Student: The site on this target, a glutaredoxin from Desulfovibrionaceae, features a helical methionine with arginines on either side. Here are the target and the 73-residue minibinder that serves as the starting point.

Target: MIDVLEEIMNRKITLYALSTCTHCHNVGTLLEELLGPKGFTHIYVDRLSGDERNITMRALRTKNPEMSFPTTVIGDKVITGEKLDVIRKLVEEASPQK

Starting binder: YEHAIRIMKRYAQSKDKATFKIGGMLFADVLEDFLENGEPIEELRSLYEKFRNRIRKYDPELAEELERLFAKN

Predicted starting complex, target first:
Amino acid sequence: MIDVLEEIMNRKITLYALSTCTHCHNVGTLLEELLGPKGFTHIYVDRLSGDERNITMRALRTKNPEMSFPTTVIGDKVITGEKLDVIRKLVEEASPQK
Amino acid sequence: YEHAIRIMKRYAQSKDKATFKIGGMLFADVLEDFLENGEPIEELRSLYEKFRNRIRKYDPELAEELERLFAKN
């Protein structure tokens, strides 16, 4: 039986960002508009340390070998750069109801 | 590997602290991959010596981790 947490995680949206990145902030603004400030995970990779940093770097490198910022993960989809139209479409598809 | 090393070098050349830290973190991840796969690490060691002091300045914890990794080899 697939539990509810796995379904929620399948719709989970993660933004990998740098603290000083303007394009990352623009994507973050869109995600807040679409999902609310708590509707997605916003990760400032440059602020990470310890095991959390190691895990995050391995995951990001696997998802986006270019290591570019921003990198937006929507379910299994990985969107690199400030591609607001693409991100909006995918977010709406991943969350067919509010 | 070659792609990750190129990106790592670009980030490590940055004067921006946040961008440089990403380069160091990527370097550590690549080094761990090489060690896990038994790949030769001489190029990585040479590159590390070039940036070692700045890594220590900006991210002392990462510097300690890297020193441990190289000391085991």

How do the two fit together?

Tutor: Every structure and every effect on binding here is a computed judgement about a modelled interface, not a measurement. That methionine is the target's Met57, flanked by Arg53, Arg58 and Arg61. The binder's second helix lies across the site, offering nonpolar Ile22, Met25 and Leu26, then acidic Asp29, Glu32 and Asp33. Its first helix meets the target loop from Pro65 to Met67, and its fourth reaches target Arg53. Each trial is made on, and compared with, the best design so far, the incumbent.

Student: Would you expect replacing binder isoleucine 7 with methionine to destabilise the complex?

Tutor: Yes, the complex is likely destabilised. Ile7, in the first helix, rests against target Glu66. The methionine variant cannot be placed reliably, so its contacts are unknown. Possibly a stiff, branched side chain supports this loop better than a flexible one. The starting design remains the incumbent.

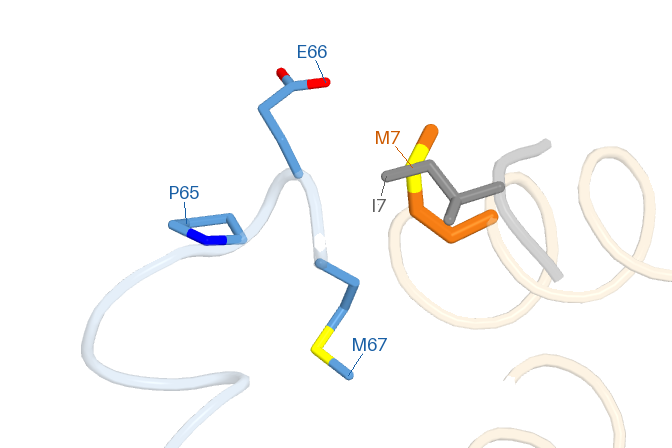
Binder isoleucine 7 to methionine, with the old side chain in gray, the new one in orange, and target Pro65, Glu66 and Met67 in blue. In every panel, a dashed line is a polar contact in that particular model; a bond that most other predictions lack is treated as absent in the text.

Student: Is binding better after changing binder glutamate 32 to phenylalanine, or not?

Tutor: Better, yes, by prediction. Glu32, in the second helix, forms a salt bridge with target Arg58, whereas Phe32 lies against target Asn54. The bridge from binder Asp59 to target Arg53 also goes. Covering surface with a ring may be worth more than an exposed ion pair, especially as other binder acids already attend to Arg58. Phe32 is carried forward.

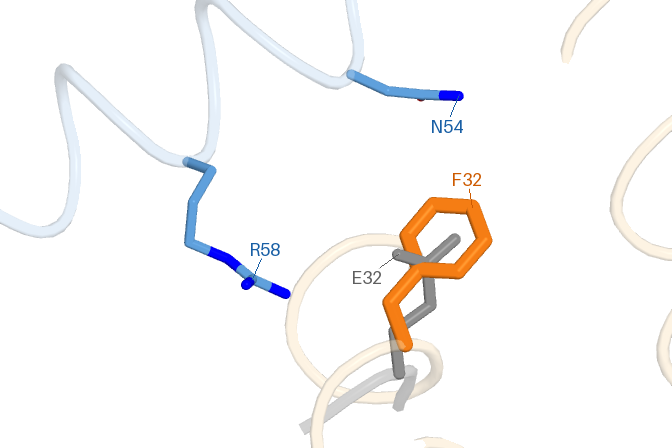
Binder glutamate 32 to phenylalanine, beside target Asn54 and Arg58.

Student: Any binding benefit from binder methionine 25 to arginine?

Tutor: None. It's a severe predicted liability. Met25 sits midway along the second helix, nestled against target Asp46, Arg53 and Met57. With arginine, no trustworthy arrangement of the complex emerges. A plausible reading is that a positive charge is costly to bury against Met57 and is repelled by Arg53. Met25 stays.

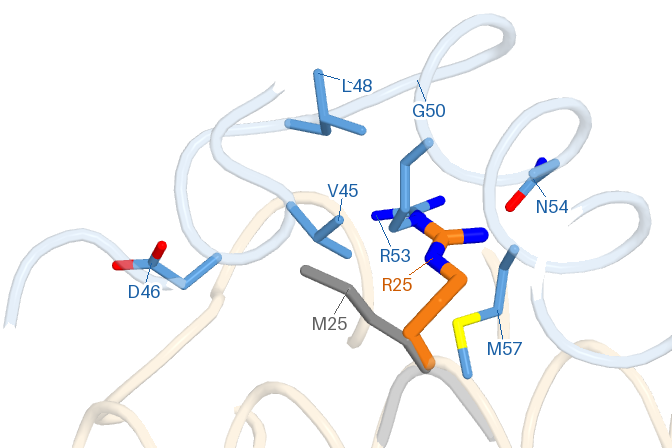
Binder methionine 25 to arginine, laid onto the earlier design's pose, among target residues including Asp46, Arg53 and Met57.

Student: Would you expect binder arginine 10 to lysine to destabilise the complex?

Tutor: No, its stability likely stays the same. Arg10, in the first helix, only grazes target Glu66, and Lys10 makes no lasting contact. The charge is preserved and there seems little to lose. The incumbent keeps Arg10.

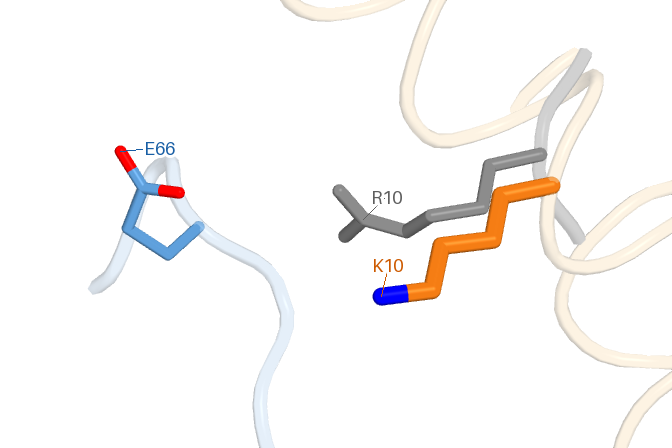
Binder arginine 10 to lysine, near target Glu66.

Student: Is binding better after binder glutamate 61 to aspartate, or not?

Tutor: Not better; it is predicted to be unchanged. Glu61, in the fourth helix, hydrogen bonds to the backbone of target Gly50 and forms a salt bridge with target Arg53. Asp61 does both and also leans on target Ser49. Apparently the carboxylate reaches its partners at either length. Glu61 is retained.

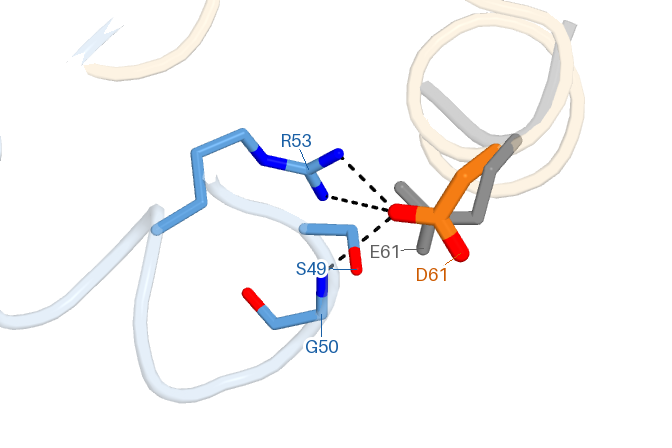
Binder glutamate 61 to aspartate, with target Ser49, Gly50 and Arg53.

Student: Any benefit from binder leucine 62 to tryptophan?

Tutor: None. Predicted binding is far worse. Leu62, also in the fourth helix, presses against target Arg53, whose long side chain offers nonpolar surface as well as charge. The tryptophan variant has no dependable pose. The large ring may simply not fit the space that leucine fills, and the replacement is dropped.

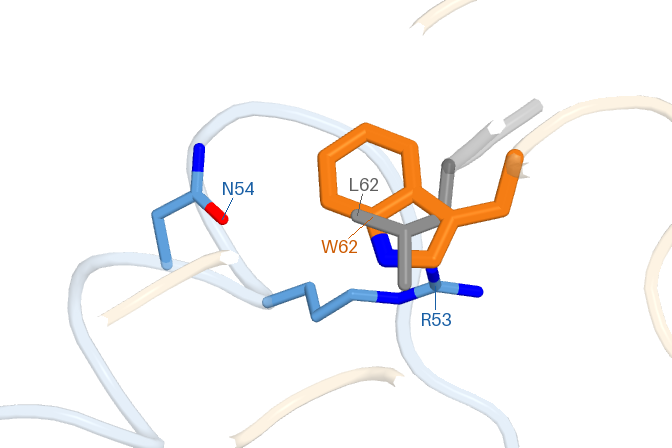
Binder leucine 62 to tryptophan, next to target Arg53 and Asn54.

Student: Would two binder replacements together, lysine 17 to glutamate and glutamate 64 to arginine, destabilise the complex?

Tutor: Yes, they likely do. Position 17 in the second helix and position 64 in the fourth have no steady hold on the target, before or after. Elsewhere, binder Phe32 leaves target Asn54, and target Arg58 loses its packing with binder Asp29 and its salt bridge with binder Glu36, although binder Asp59 regains target Arg53. The charge reversals may shift the fit indirectly, but this trial cannot separate them. Neither is kept.

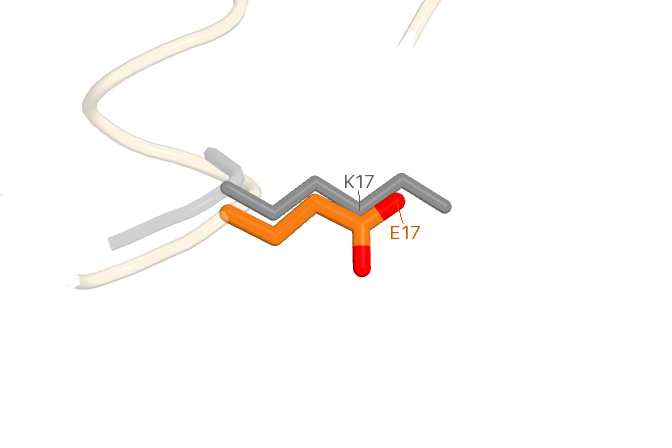
Binder lysine 17 to glutamate, with no target residue close enough to be drawn.

Student: Is binding better after binder methionine 25 to tryptophan, or not?

Tutor: Not. It's predicted to be worse. Trp25 keeps target Arg53 and Met57, gives up Asp46, and reaches Asn54, Arg58 and Met67, with a hydrogen bond to Asn54. Binder Ile22 gains target Met57, and binder Asp59 pairs with target Arg53. However, binder Phe32 loses Asn54, while Arg58 again loses the Asp29 packing and the Glu36 bridge. The ring seems to win its contacts at its neighbours' expense, so touching more of the target need not help. Met25 stays.

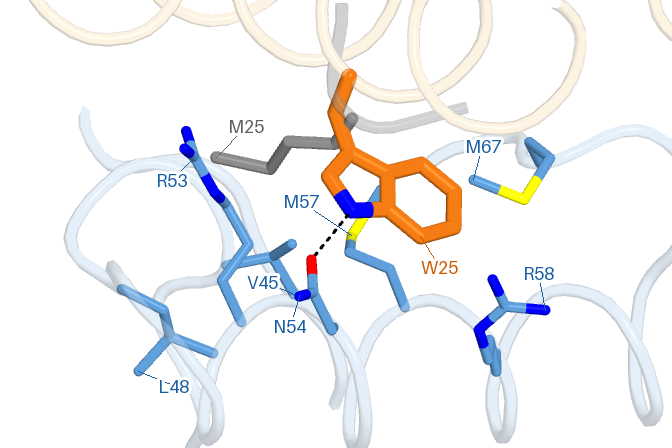
Binder methionine 25 to tryptophan, among target residues including Arg53, Asn54, Met57, Arg58 and Met67.

Student: Any benefit from binder phenylalanine 32 to glutamine, together with leucine 44 to phenylalanine?

Tutor: None. The pair is a predicted liability. Gln32 fails to hold the ring's contact with target Asn54, and the bridge from binder Glu36 to target Arg58 disappears. Position 44, in the third helix, does not engage the target with either side chain. Losing the ring at 32 would fit the earlier gain from adding it, but Phe44 could also disturb the binder's fold. The incumbent stands.

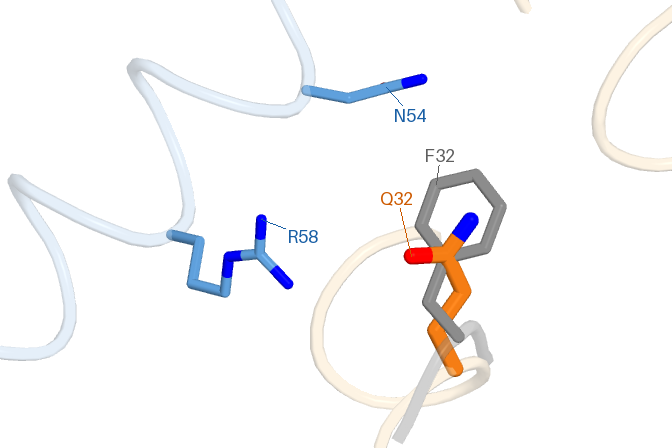
Binder phenylalanine 32 to glutamine, beside target Asn54 and Arg58.

Student: Would you expect binder methionine 25 to lysine to destabilise the complex?

Tutor: Yes, it is likely destabilised, and badly. Where methionine fits against target Asp46, Arg53 and Met57, lysine yields no credible placement. Since the two are similar in length and flexibility, charge is the likelier culprit. That reading fits the other replacements here: arginine is also very costly, while bulky but neutral tryptophan costs less. Methionine is kept.

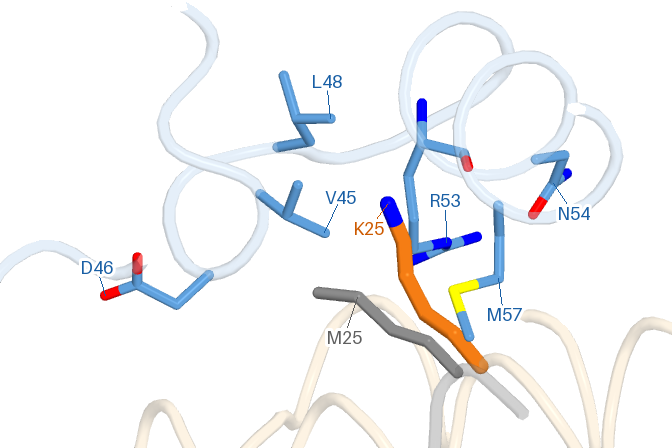
Binder methionine 25 to lysine, laid onto the earlier design's pose, with target residues including Asp46, Arg53 and Met57.

Student: Is binding better after binder alanine 4 to phenylalanine, or not?

Tutor: Better, yes, as modelled. Ala4, in the first helix, hardly reaches target Arg61, but Phe4 settles against both Arg61 and Pro65. Next door, binder His3 moves its hydrogen bond from target Glu66 to the backbone of Pro65. The ring probably fills space that a methyl group leaves empty, and arginine and proline both make good partners for an aromatic face. Phe4 joins the incumbent.

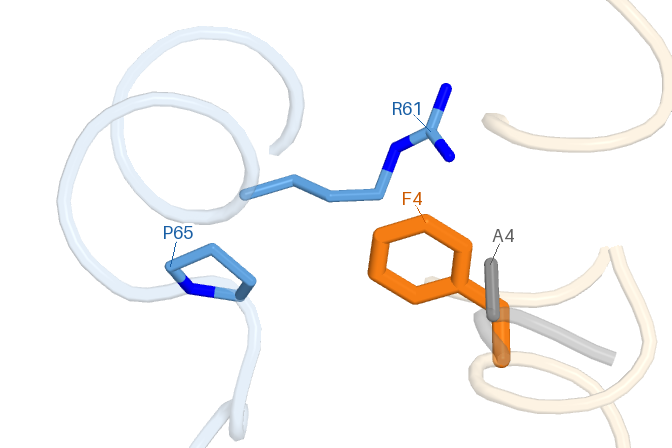
Binder alanine 4 to phenylalanine, with target Arg61 and Pro65.

Student: Any benefit from binder leucine 62 to glutamine?

Tutor: None. It's expected to weaken binding. Gln62 merely brushes target Arg53, where leucine sits snugly. That arginine also loses its bridge to binder Glu65 and ends up near the like charge of binder Lys21. Binder Met25 loses target Asp46, and binder Phe32 loses target Asn54. New contacts from binder Asp29 to target Met57 and from binder Asp59 to Arg53 apparently don't compensate. With the tryptophan result, this suggests that position 62 suits a medium-sized nonpolar side chain. Leu62 stays.

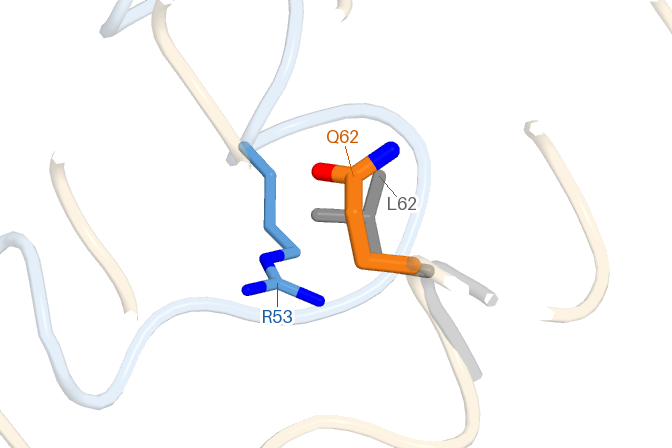
Binder leucine 62 to glutamine, next to target Arg53.

Student: Would binder glutamine 13 to arginine, with glycine 24 to alanine, destabilise the complex?

Tutor: No, stability is likely about the same. These positions, in the first and second helices, make no persistent target contact in either form. Alanine generally suits a helix better than glycine, but no advantage shows for this pair, and neither is carried forward.

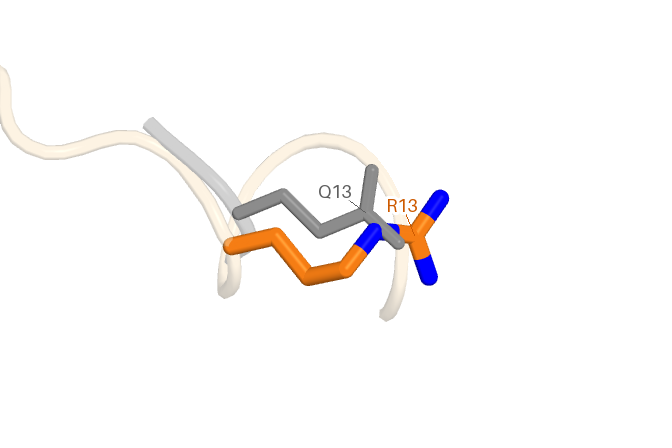
Binder glutamine 13 to arginine, with no target residue near enough to appear.

Student: Is binding better after binder tyrosine 1 to leucine plus alanine 28 to leucine, or not?

Tutor: Better, yes, according to the prediction. Neither original residue has a steady target contact. Leu1, at the tip of the chain, now skims target Arg61, and Leu28, in the second helix, lightly meets target Arg53 and Asn54. Extra nonpolar cover at the rim may help, but such faint contacts explain little, and neither replacement can take the credit alone. Both enter the incumbent.

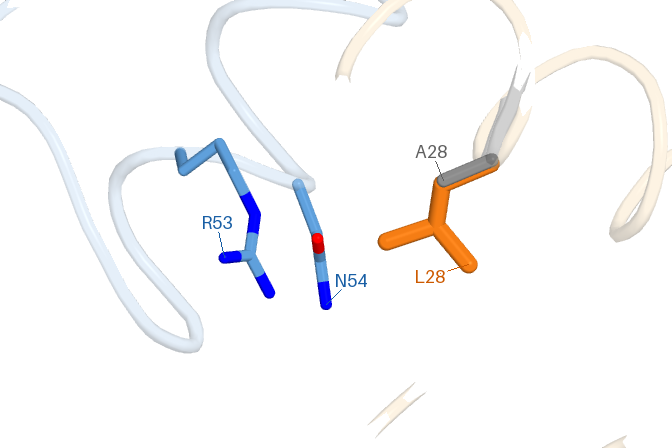
Binder alanine 28 to leucine, near target Arg53 and Asn54.

Student: Any benefit from binder methionine 8 to alanine?

Tutor: Yes, a predicted benefit. Position 8, in the first helix, has no stable contact with the target as either residue. Yet binder Phe4 now reaches target Met67 and binder Leu26 reaches target Met57, while the bridge from binder Glu36 to target Arg58 is lost. Removing bulk may let the binder's nonpolar face settle closer to the target's methionines. Ala8 is carried forward.

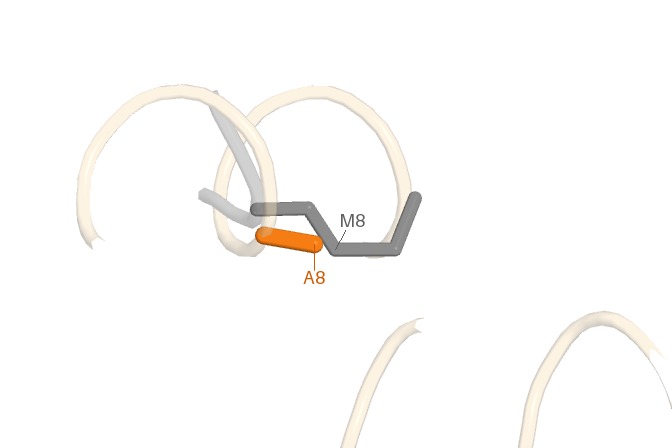
Binder methionine 8 to alanine, with no target residue within drawing range.

Student: Would you expect binder glutamate 64 to arginine, on its own, to destabilise the complex?

Tutor: No, stability likely stays about level. Neither side chain engages the target, although neighbouring binder Glu65 loses its salt bridge to target Arg53 and its hydrogen bond to target Asn54. This hints that the earlier paired setback comes from lysine 17 to glutamate or from the combination, but the incumbent now differs, so that is uncertain. Glu64 stays.

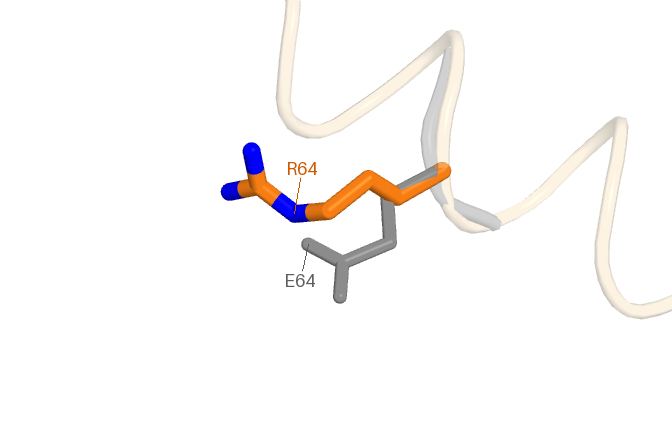
Binder glutamate 64 to arginine, with no target residue close enough to show.

Student: Is binding better after binder glutamine 13 to arginine with leucine 35 to isoleucine, or not?

Tutor: Not better; computed binding is essentially unchanged. Position 13 again finds no regular partner on the target, and position 35, in the second helix, has none as leucine or isoleucine. Neither replacement is kept.

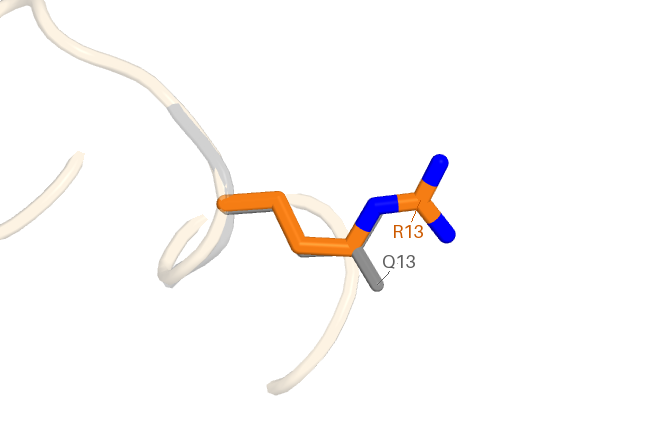
Binder glutamine 13 to arginine, with no target residue near enough to be drawn.

Student: Which design is best overall?

Tutor: The one combining tyrosine 1 to leucine, alanine 4 to phenylalanine, methionine 8 to alanine, alanine 28 to leucine and glutamate 32 to phenylalanine. It is predicted to bind far better than the start, and its interface is modelled with confidence.

Final binder: LEHFIRIAKRYAQSKDKATFKIGGMLFLDVLFDFLENGEPIEELRSLYEKFRNRIRKYDPELAEELERLFAKN

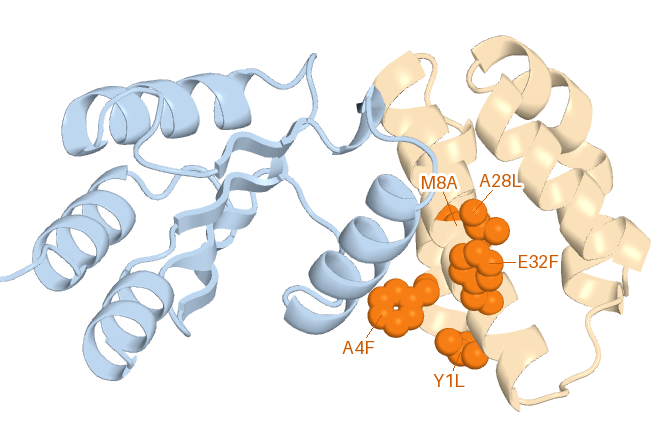
The whole final complex, with the target in pale blue, the binder in pale orange, and side chains that differ from the start as orange spheres.

Student: So what does this target want from a binder?

Tutor: The predictions favor a nonpolar centre bordered by acids. In the centre, binder Ile22 meets target Leu18, Val45, Asp46 and Phe69, while binder Met25 and Leu26 cover target Met57. At the border, binder Asp29 and Asp33 pair with target Arg58 and Arg61, and binder Glu61 and Glu65 pair with target Arg53. Of these positions, only 25 and 61 are tested directly: methionine is preferred at 25, and either acid serves at 61.

Around that centre, they favor phenylalanine at binder position 4, against target Arg61, Pro65 and Met67, and at 32, against target Asn54. They also favor isoleucine at 7, leucine at 62, a small residue at 8, and the leucines at 1 and 28 taken together. They argue against positive charge or great bulk at 25, a very large or polar side chain at 62, and methionine at 7. Replacements that make no target contact often change little, but some appear to alter how other residues sit, so judge each by the whole interface.